# A nanobody interface on Leuconostoc phosphate acetyltransferase

The modelled binding surface on Leuconostoc phosphate acetyltransferase comprised several β-strands and a short loop, with hydrophobic side chains lying among charged ones. A nanobody covered it using framework residues and its complementarity-determining regions (CDRs). Every structure and binding outcome described here was computed, not measured.

Target sequence: MTKKELFNLMTTYNSRSASLKFYDMADRYILTIGDHHFDLNDHTAENLIVDLKDNTFATITDHNGHKSAKITK

Starting nanobody: QVQLQESGGGLVQAGGSLRLSCAASGRTDSILEMGWFRQAPGKEREFVAAILWLVDYTNYADSVKGRFTISRDNAKNTVYLQMNSLKPEDTAVYYCAAPVEDPGGKYTYYWGQGTQVTVSS

Here is the predicted structure of the unmutated complex.
Amino acid sequence: MTKKELFNLMTTYNSRSASLKFYDMADRYILTIGDHHFDLNDHTAENLIVDLKDNTFATITDHNGHKSAKITK
Amino acid sequence: QVQLQESGGGLVQAGGSLRLSCAASGRTDSILEMGWFRQAPGKEREFVAAILWLVDYTNYADSVKGRFTISRDNAKNTVYLQMNSLKPEDTAVYYCAAPVEDPGGKYTYYWGQGTQVTVSS
């Protein structure tokens, strides 16, 4: 997923924020936009994190070798 | 400051069934996922099953797939583990677990005290 695709989803669901989080026990990435949740495979989630890196609207956090992102537009 | 309490363990014959419950209290609004681990004598604690709180996503250890089912009741802050077709190798103390994200972005695991499951041949 690209940051452009993310912003399009945020506009679609009328949300100014989103989060991408790795859930340890469920062993998956979930992208949350408002009340909407999207299961992302590792490749899609990791590509989004790389695309978000070094942008002022995104905060990247490391959790035991997995990264999470919080996006505020 | 999440407290977890397991119940439903006991003695059952091979091929039998048990249903475990785990009730959460305290800061339950911080719970995003819950699950079960087990520990047999002389072995390390191993993952069994997990469920996300707001979405119907589950994960199972290969050894229990098709036999165990995790479910939740959000109104009761409770998760359940339905264990069917039990085998002697399922004998263990079963622990409920909930990772909670701290303000610094680190995960803290909260654990119950455990409930003994014994499967006799």
């Amino acid at each position: 997923m690209t940051k452009k695709e993310l912003f399009n989803l945020m506009t679609t669901y009328n949300s100014r924020s989103a989060s991408l989080k790795f859930y340890d026990m469920a062993d998956r990435y979930i992208l949350t936009i408002g009340d909407h949740h999207f299961d992302l495979n590792d490749h899609t989630a990791e590509n989004l994190i790389v695309d978000l890196k070094d942008n002022t609207f995104a905060t990247i956090t490391d959790h035991n070798g997995h990264k999470s992102a919080k996006i505020t537009k | 400051q999440v407290q977890l309490q397991e119940s439903g363990g006991g003695l059952v014959q091979a091929g039998g069934s048990l249903r475990l419950s785990c009730a959460a209290s305290g800061r339950t609004d911080s719970i995003l996922e819950m699950g079960w681990f087990r520990q047999a004598p002389g072995k390390e604690r191993e993952f069994v099953a997990a469920i996300l709180w707001l979405v119907d996503y589950t994960n199972y250890a290969d050894s229990v797939k098709g036999r165990f089912t995790i479910s939740r009741d959000n109104a009761k802050n409770t998760v359940y583990l339905q264990m069917n077709s039990l085998k002697p190798e399922d004998t263990a103390v079963y622990y409920c677990a909930a990772p909670v994200e701290d303000p610094g972005g680190k995960y803290t695991y909260y654990w119950g005290q455990g409930t003994q499951v014994t499967v006799s041949s």

Residues were numbered sequentially along each chain, without an antibody scheme. Each design was made from, and compared with, the best so far, termed the incumbent. Mutated residues always belonged to the binder, and their contact partners to the target.

## The binder loops around target Tyr23 and Ile30

The first design combined p.Leu52Ala, p.Ala98Pro and p.Lys106Arg. Leu52 in CDR2 had rested on target Tyr23, Ala26 and Ile30; in CDR3, Ala98 had no steady partner and Lys106 grazed His63. The combination was predicted to be damaging. No reliable binding geometry emerged, leaving lost hydrophobic packing and a proline-constrained backbone as possible causes.

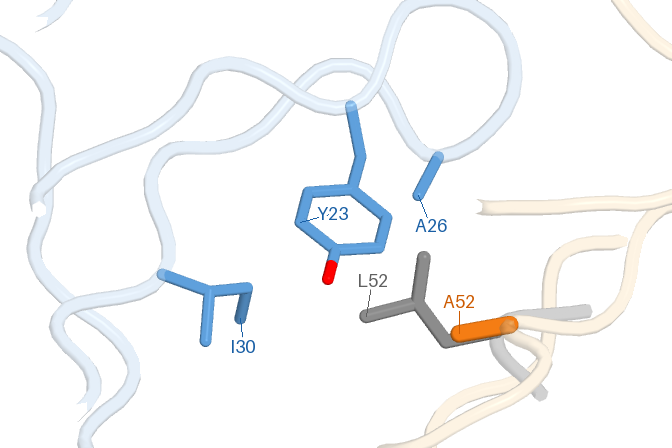
The p.Leu52Ala mutation, with the old side chain gray, the new one orange, and target Tyr23, Ala26 and Ile30 blue. Throughout, dashed lines are the polar contacts of just the one model drawn; some don't hold up in repeat predictions, and the text doesn't count them.

Next came p.Leu54Phe and p.Tyr57Gln in CDR2, where Leu54 had lacked stable contacts and Tyr57 had lain against target Arg28, Ile30 and Asp39. Predicted affinity was essentially unchanged, and the incumbent stayed. Phe54 brushed His37, while Gln57 touched Asp39 and hydrogen-bonded to Arg28, suggesting that the tyrosine ring was dispensable.

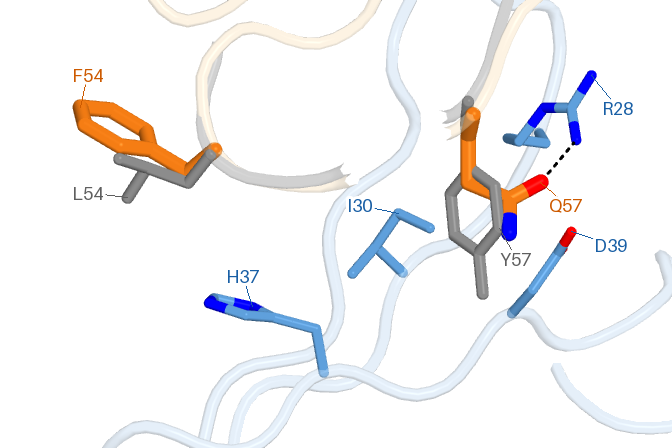
Mutations p.Tyr57Gln and p.Leu54Phe beside target Arg28, Ile30, His37 and Asp39.

Another design paired p.Glu33Tyr with p.Gly105Ile. Glu33 in CDR1 had touched target Tyr23 and Met25 and hydrogen-bonded to the loop backbone at Asp24, Met25 and Ala26; the Gly105 backbone had bonded to His63. This design scored far below the incumbent. It could not be placed confidently, perhaps because tyrosine cannot reproduce a carboxylate's hold on backbone amides, although replacing glycine may also have mattered.

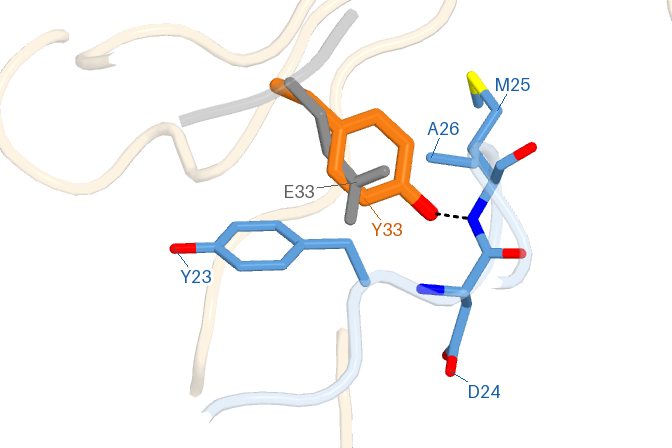
Mutation p.Glu33Tyr with target Tyr23, Asp24, Met25 and Ala26.

The mutations p.Leu32Tyr, p.Gly35Val and p.Leu52Ile were introduced together. Leu32 had contacted target Lys21 and Tyr23, Gly35 had skimmed Met25, and Leu52 had covered Tyr23, Ala26 and Ile30. Predicted affinity decreased sharply. Added bulk in CDR1 may have crowded the interface, but without a dependable model no single mutation could be blamed.

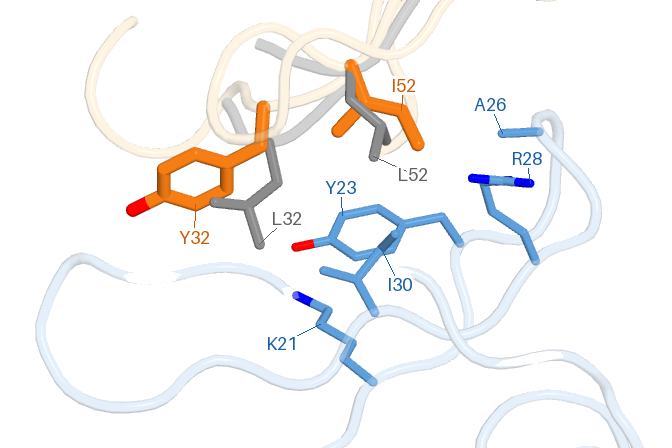
Mutations p.Leu52Ile and p.Leu32Tyr near target Lys21, Tyr23, Ala26 and Ile30.

A further design carried p.Leu52Met at the same hydrophobic patch, with p.Val55Lys and p.Tyr107Met. Val55 had touched target His37, while Tyr107 had met Asp24 and His63 and hydrogen-bonded to the Phe22 backbone. The set was predicted to weaken binding. Lys55 retained His37, but Met52 lost Ala26 and Met107 only grazed His63, making the missing Phe22 bond one plausible cost.

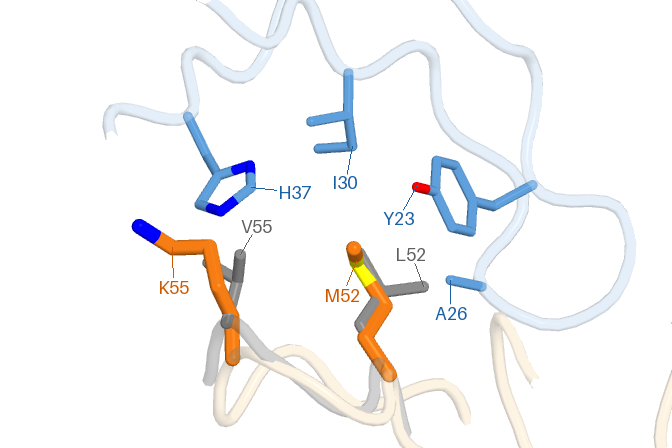
Mutations p.Leu52Met and p.Val55Lys with target Tyr23, Ala26, Ile30 and His37.

## Target Arg28, Asp39 and the Met25 loop

The single mutation p.Tyr57Arg replaced the ring lying against target Arg28, Ile30 and Asp39. Predicted affinity increased, and this design became the incumbent. Arg57 formed a salt bridge with Asp39, which apparently outweighed repulsion from the nearby target Arg28.

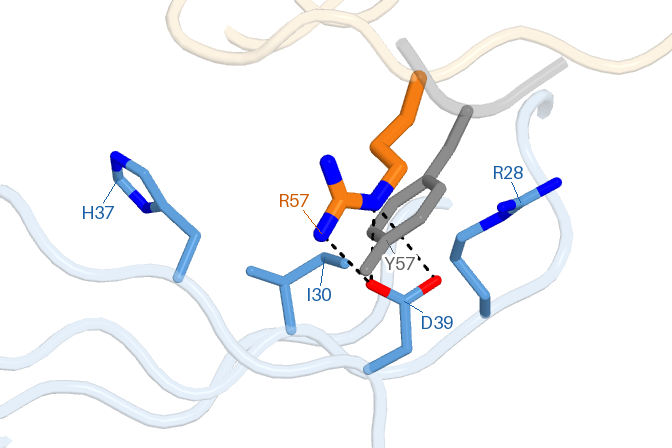
Mutation p.Tyr57Arg among target Arg28, Ile30, His37 and Asp39.

On this background came p.Glu33Leu, p.Gly105Ala and p.Lys106Asn. Glu33 had held the target loop's backbone, Gly105 had bonded to His63, and Lys106 had brushed that histidine. The design scored below the incumbent. The nanobody shifted, with Ala105 bonding to target Ser68 and Asn106 to Lys21 and His63, while binder Leu52 left Tyr23 and Ile30. Leu33 touched the loop without hydrogen-bonding to it, suggesting that glutamate had helped fix the binder's orientation.

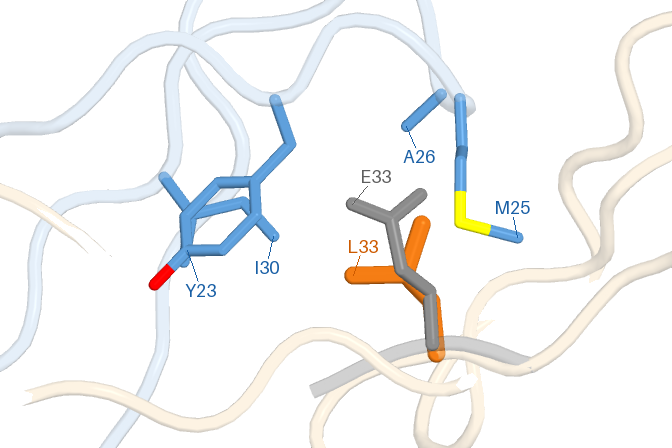
Mutation p.Glu33Leu near target Tyr23, Met25, Ala26 and Ile30, with the old binder superimposed on the new pose.

The pair p.Leu52Phe and p.Asn59Val altered CDR2. Leu52 had covered target Tyr23, Ala26 and Ile30, and Asn59 had touched Ala26 while hydrogen-bonding to the Met25 backbone. The pair was predicted to be severely damaging. No trustworthy arrangement was found; the phenyl ring may have been too large, and valine's side chain cannot form hydrogen bonds.

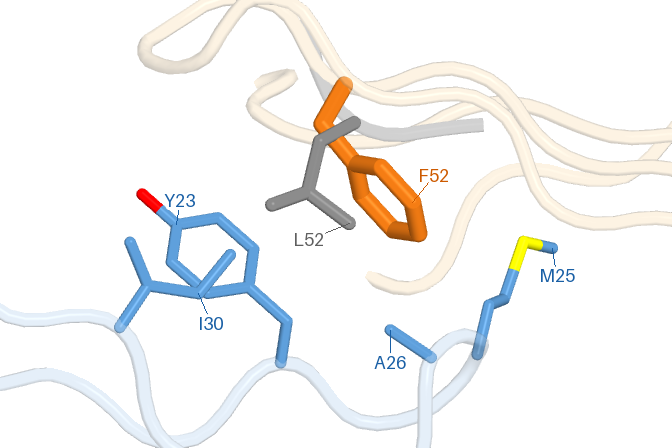
Mutation p.Leu52Phe beside target Tyr23, Met25, Ala26 and Ile30.

With p.Ala50Ile and p.Arg57Leu, the residues replaced were an alanine against target Met25 and the arginine paired with Asp39. Predicted affinity decreased. Ile50 reached Met25 and Ala26, and Leu57 met Ile30, but the salt bridge disappeared and binder Leu32, Phe47 and Leu52 lost packing. The added hydrophobic surface seemingly failed to compensate.

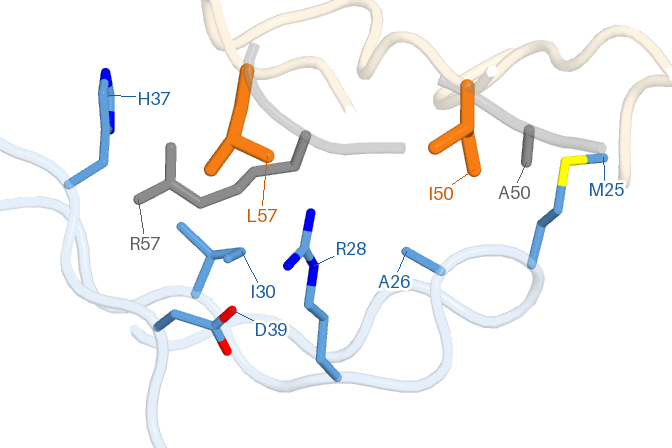
Mutations p.Arg57Leu and p.Ala50Ile with target Met25, Ala26, Ile30 and Asp39.

The next design joined p.Asn59Trp, p.Pro99Trp and p.Glu101Asn. Asn59 had bonded to the backbone of target Met25, Pro99 had rested against that residue, and Glu101 had formed a salt bridge with Lys21. These mutations were predicted to weaken binding. Trp59 lay on Ala26 and Arg28, Trp99 bonded to the Phe22 backbone, and Asn101 merely brushed His63. Losing the original polar interactions probably outweighed these gains.

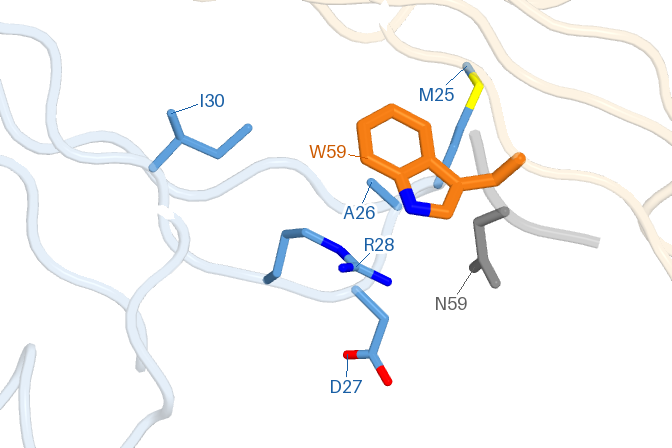
Mutation p.Asn59Trp near target Met25, Ala26, Asp27 and Arg28.

## CDR2 from target Ala26 to His37 and Asp39

The mutations p.Asp29Ser, p.Leu52Ile and p.Leu54Ile followed. Of the original residues, only Leu52 had steady partners, namely target Tyr23, Ala26 and Ile30. The combination was predicted to be advantageous, and all three mutations were carried forward. Ile52 kept those partners and added Arg28, Ile54 engaged His37, and Ser29 made no lasting contact. Better CDR2 packing was a plausible, though not isolated, cause. The earlier setback involving Ile52 therefore probably reflected its accompanying mutations.

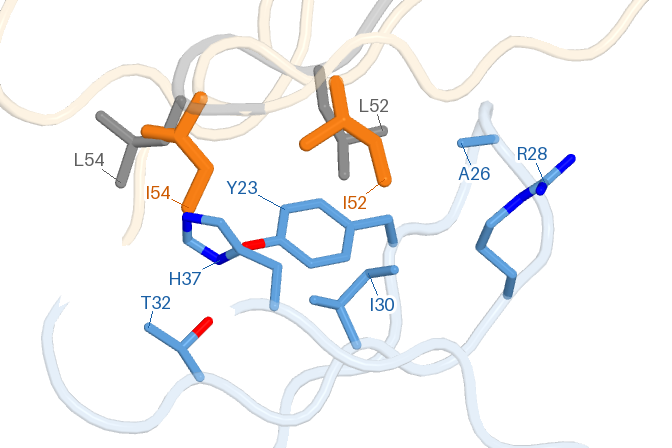
Mutations p.Leu52Ile and p.Leu54Ile with target Tyr23, Ala26, Arg28, Ile30 and His37.

Tested alone, p.Asn59Ile replaced the amide that had touched target Ala26 and bonded to the Met25 backbone. It scored below the incumbent. Ile59 contacted Ala26 and Arg28 without that bond, while binder Arg57 lost packing and binder Thr58 lost its backbone bond to Arg28. Asparagine thus appeared to position the neighbouring stretch of CDR2.

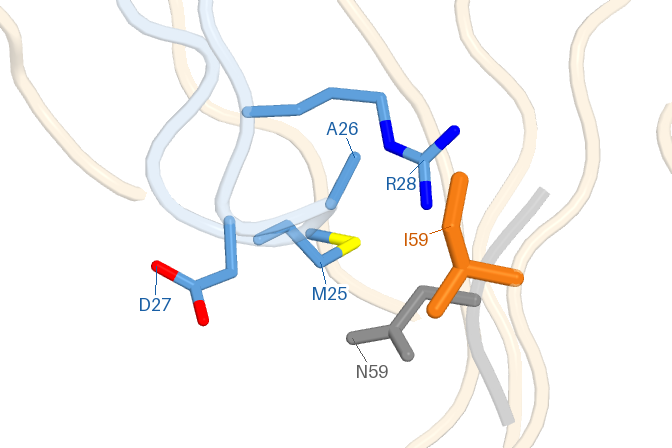
Mutation p.Asn59Ile beside target Met25, Ala26, Asp27 and Arg28.

The same asparagine was exchanged in p.Asn59Tyr, alongside p.Tyr107Phe; Tyr107 had touched target His63 and bonded to the Phe22 backbone. Predicted affinity decreased. Tyr59 met Ala26 and Arg28 and hydrogen-bonded to Asp39, while Phe107 lay against Asp24 and His63. Neither preserved its predecessor's bond to the target backbone, which may explain the result.

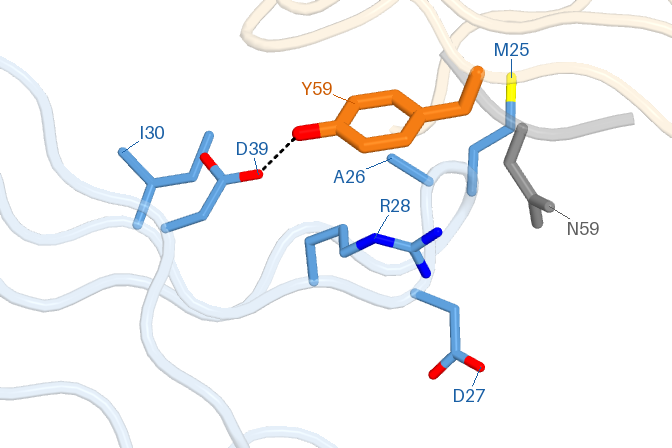
Mutation p.Asn59Tyr with target Met25, Ala26, Arg28 and Asp39.

Another design combined p.Arg57Asp and p.Gly105Phe. Arg57 had lain against target Arg28 and paired with Asp39, whereas Gly105 now only skimmed Thr61. The combination was predicted to be damaging. Phe105 gained packing against Thr61 and Lys70, but Asp57 placed a negative charge beside Asp39, probably turning attraction into repulsion.

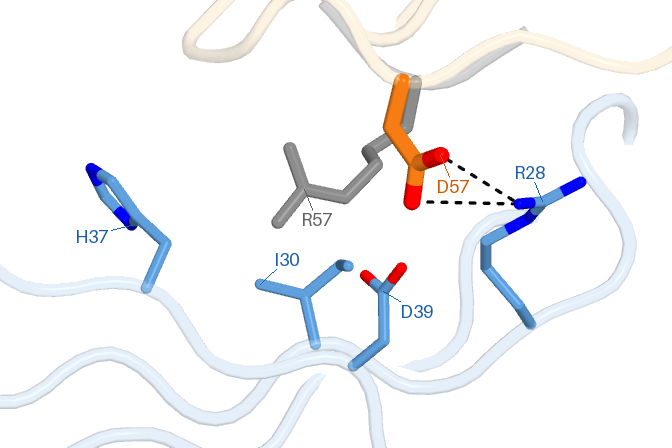
Mutation p.Arg57Asp among target Arg28, Ile30, His37 and Asp39.

## Target Asp24 and the neighbouring hydrophobic patch

In CDR3, p.Pro99Asn and p.Tyr107Arg replaced the proline against target Met25 and the tyrosine engaging Phe22 and His63. The pair was predicted to strengthen binding and entered the incumbent. Arg107 preserved both the Phe22 backbone bond and the His63 contact, adding a salt bridge to Asp24, to which Asn99 also hydrogen-bonded. Together they apparently offset binder Tyr109 losing its bond to Asp24 and binder Glu33 approaching that like charge.

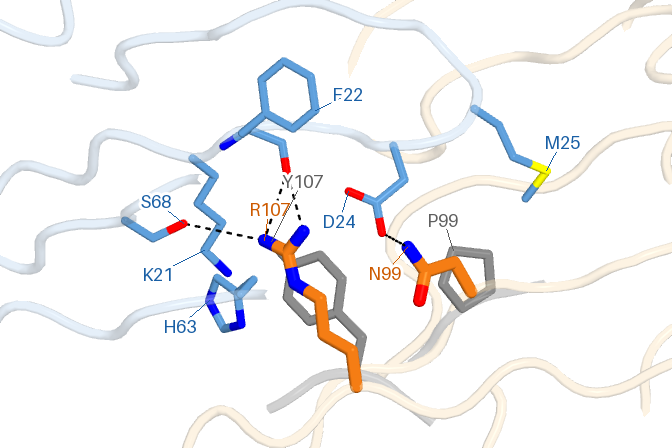
Mutations p.Tyr107Arg and p.Pro99Asn with target Phe22, Asp24, Met25 and His63.

The mutations p.Ile52Thr, p.Ile54Arg and p.Asn59Ser returned to CDR2. Ile52 had covered target Tyr23, Ala26, Arg28 and Ile30, Ile54 had touched His37, and Asn59 had bonded to the Met25 backbone. The design scored below the incumbent. Thr52 retained only Tyr23, Arg54 scarcely reached His37, and Ser59 touched Ala26 without the backbone bond, so both thinner packing and lost hydrogen bonding may have contributed.

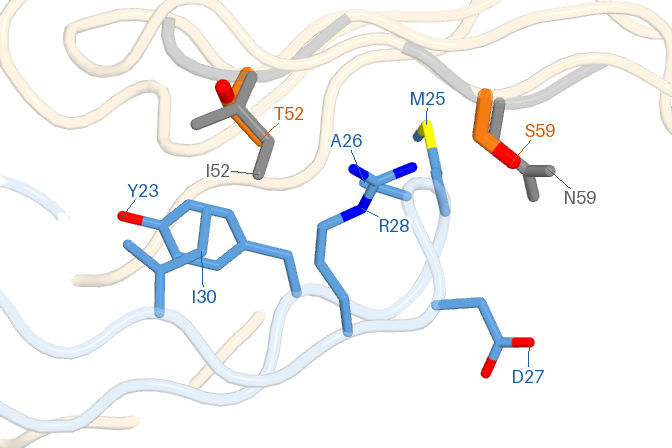
Mutations p.Ile52Thr and p.Asn59Ser near target Tyr23, Met25, Ala26, Arg28 and Ile30.

By itself, p.Ile52Val shortened the side chain covering target Tyr23, Ala26, Arg28 and Ile30. It was predicted to be tolerated, scoring about level with the incumbent, which was retained. Val52 kept Tyr23 and Ile30, and binder Arg57 also reached Ile30, suggesting that position 52 could spare its other contacts.

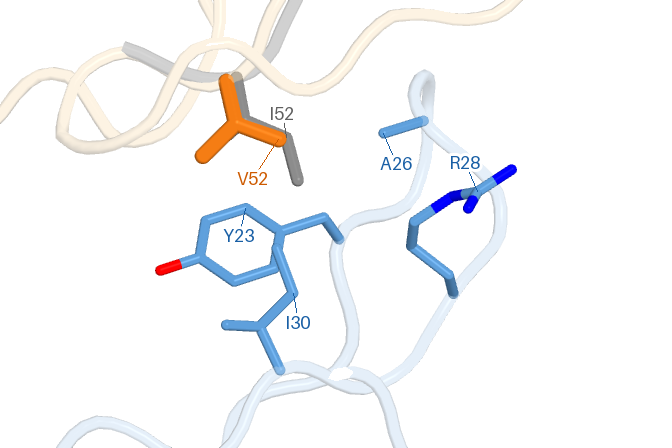
Mutation p.Ile52Val beside target Tyr23, Ala26, Arg28 and Ile30.

## The interface as a whole

The best design carried p.Asp29Ser, p.Leu52Ile, p.Leu54Ile, p.Tyr57Arg, p.Pro99Asn and p.Tyr107Arg. It scored far above the starting nanobody, and its interface was predicted with moderate confidence.

Final nanobody: QVQLQESGGGLVQAGGSLRLSCAASGRTSSILEMGWFRQAPGKEREFVAAIIWIVDRTNYADSVKGRFTISRDNAKNTVYLQMNSLKPEDTAVYYCAANVEDPGGKRTYYWGQGTQVTVSS

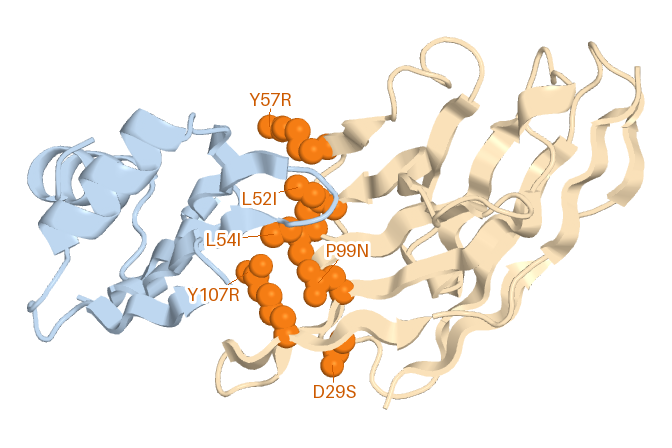
The final complex, with the target pale blue, the binder pale orange and side chains differing from the start as orange spheres.

The predictions favored a binder that hydrogen-bonded to the target backbone through Glu33, Asn59 and a donor at position 107, while its Phe37, Phe47, Ala50 and Tyr109 surrounded target Met25. They also favored complementary charges: binder Arg57 facing Asp39, Arg107 with Asn99 facing Asp24, and the retained Glu101 facing Lys21. A branched aliphatic residue at position 52, isoleucine or valine, suited target Tyr23 and Ile30, with binder Ile54 and Val55 against His37.

Single mutations supported the preferences at positions 52, 57 and 59; the others rested on combined mutations or modelled contacts. Within that limit, the predictions argued against replacing binder Glu33 or Asn59, placing leucine or aspartate at 57, removing the donor at 107, enlarging 32 and 35 together, or making 52 tiny, polar or aromatic.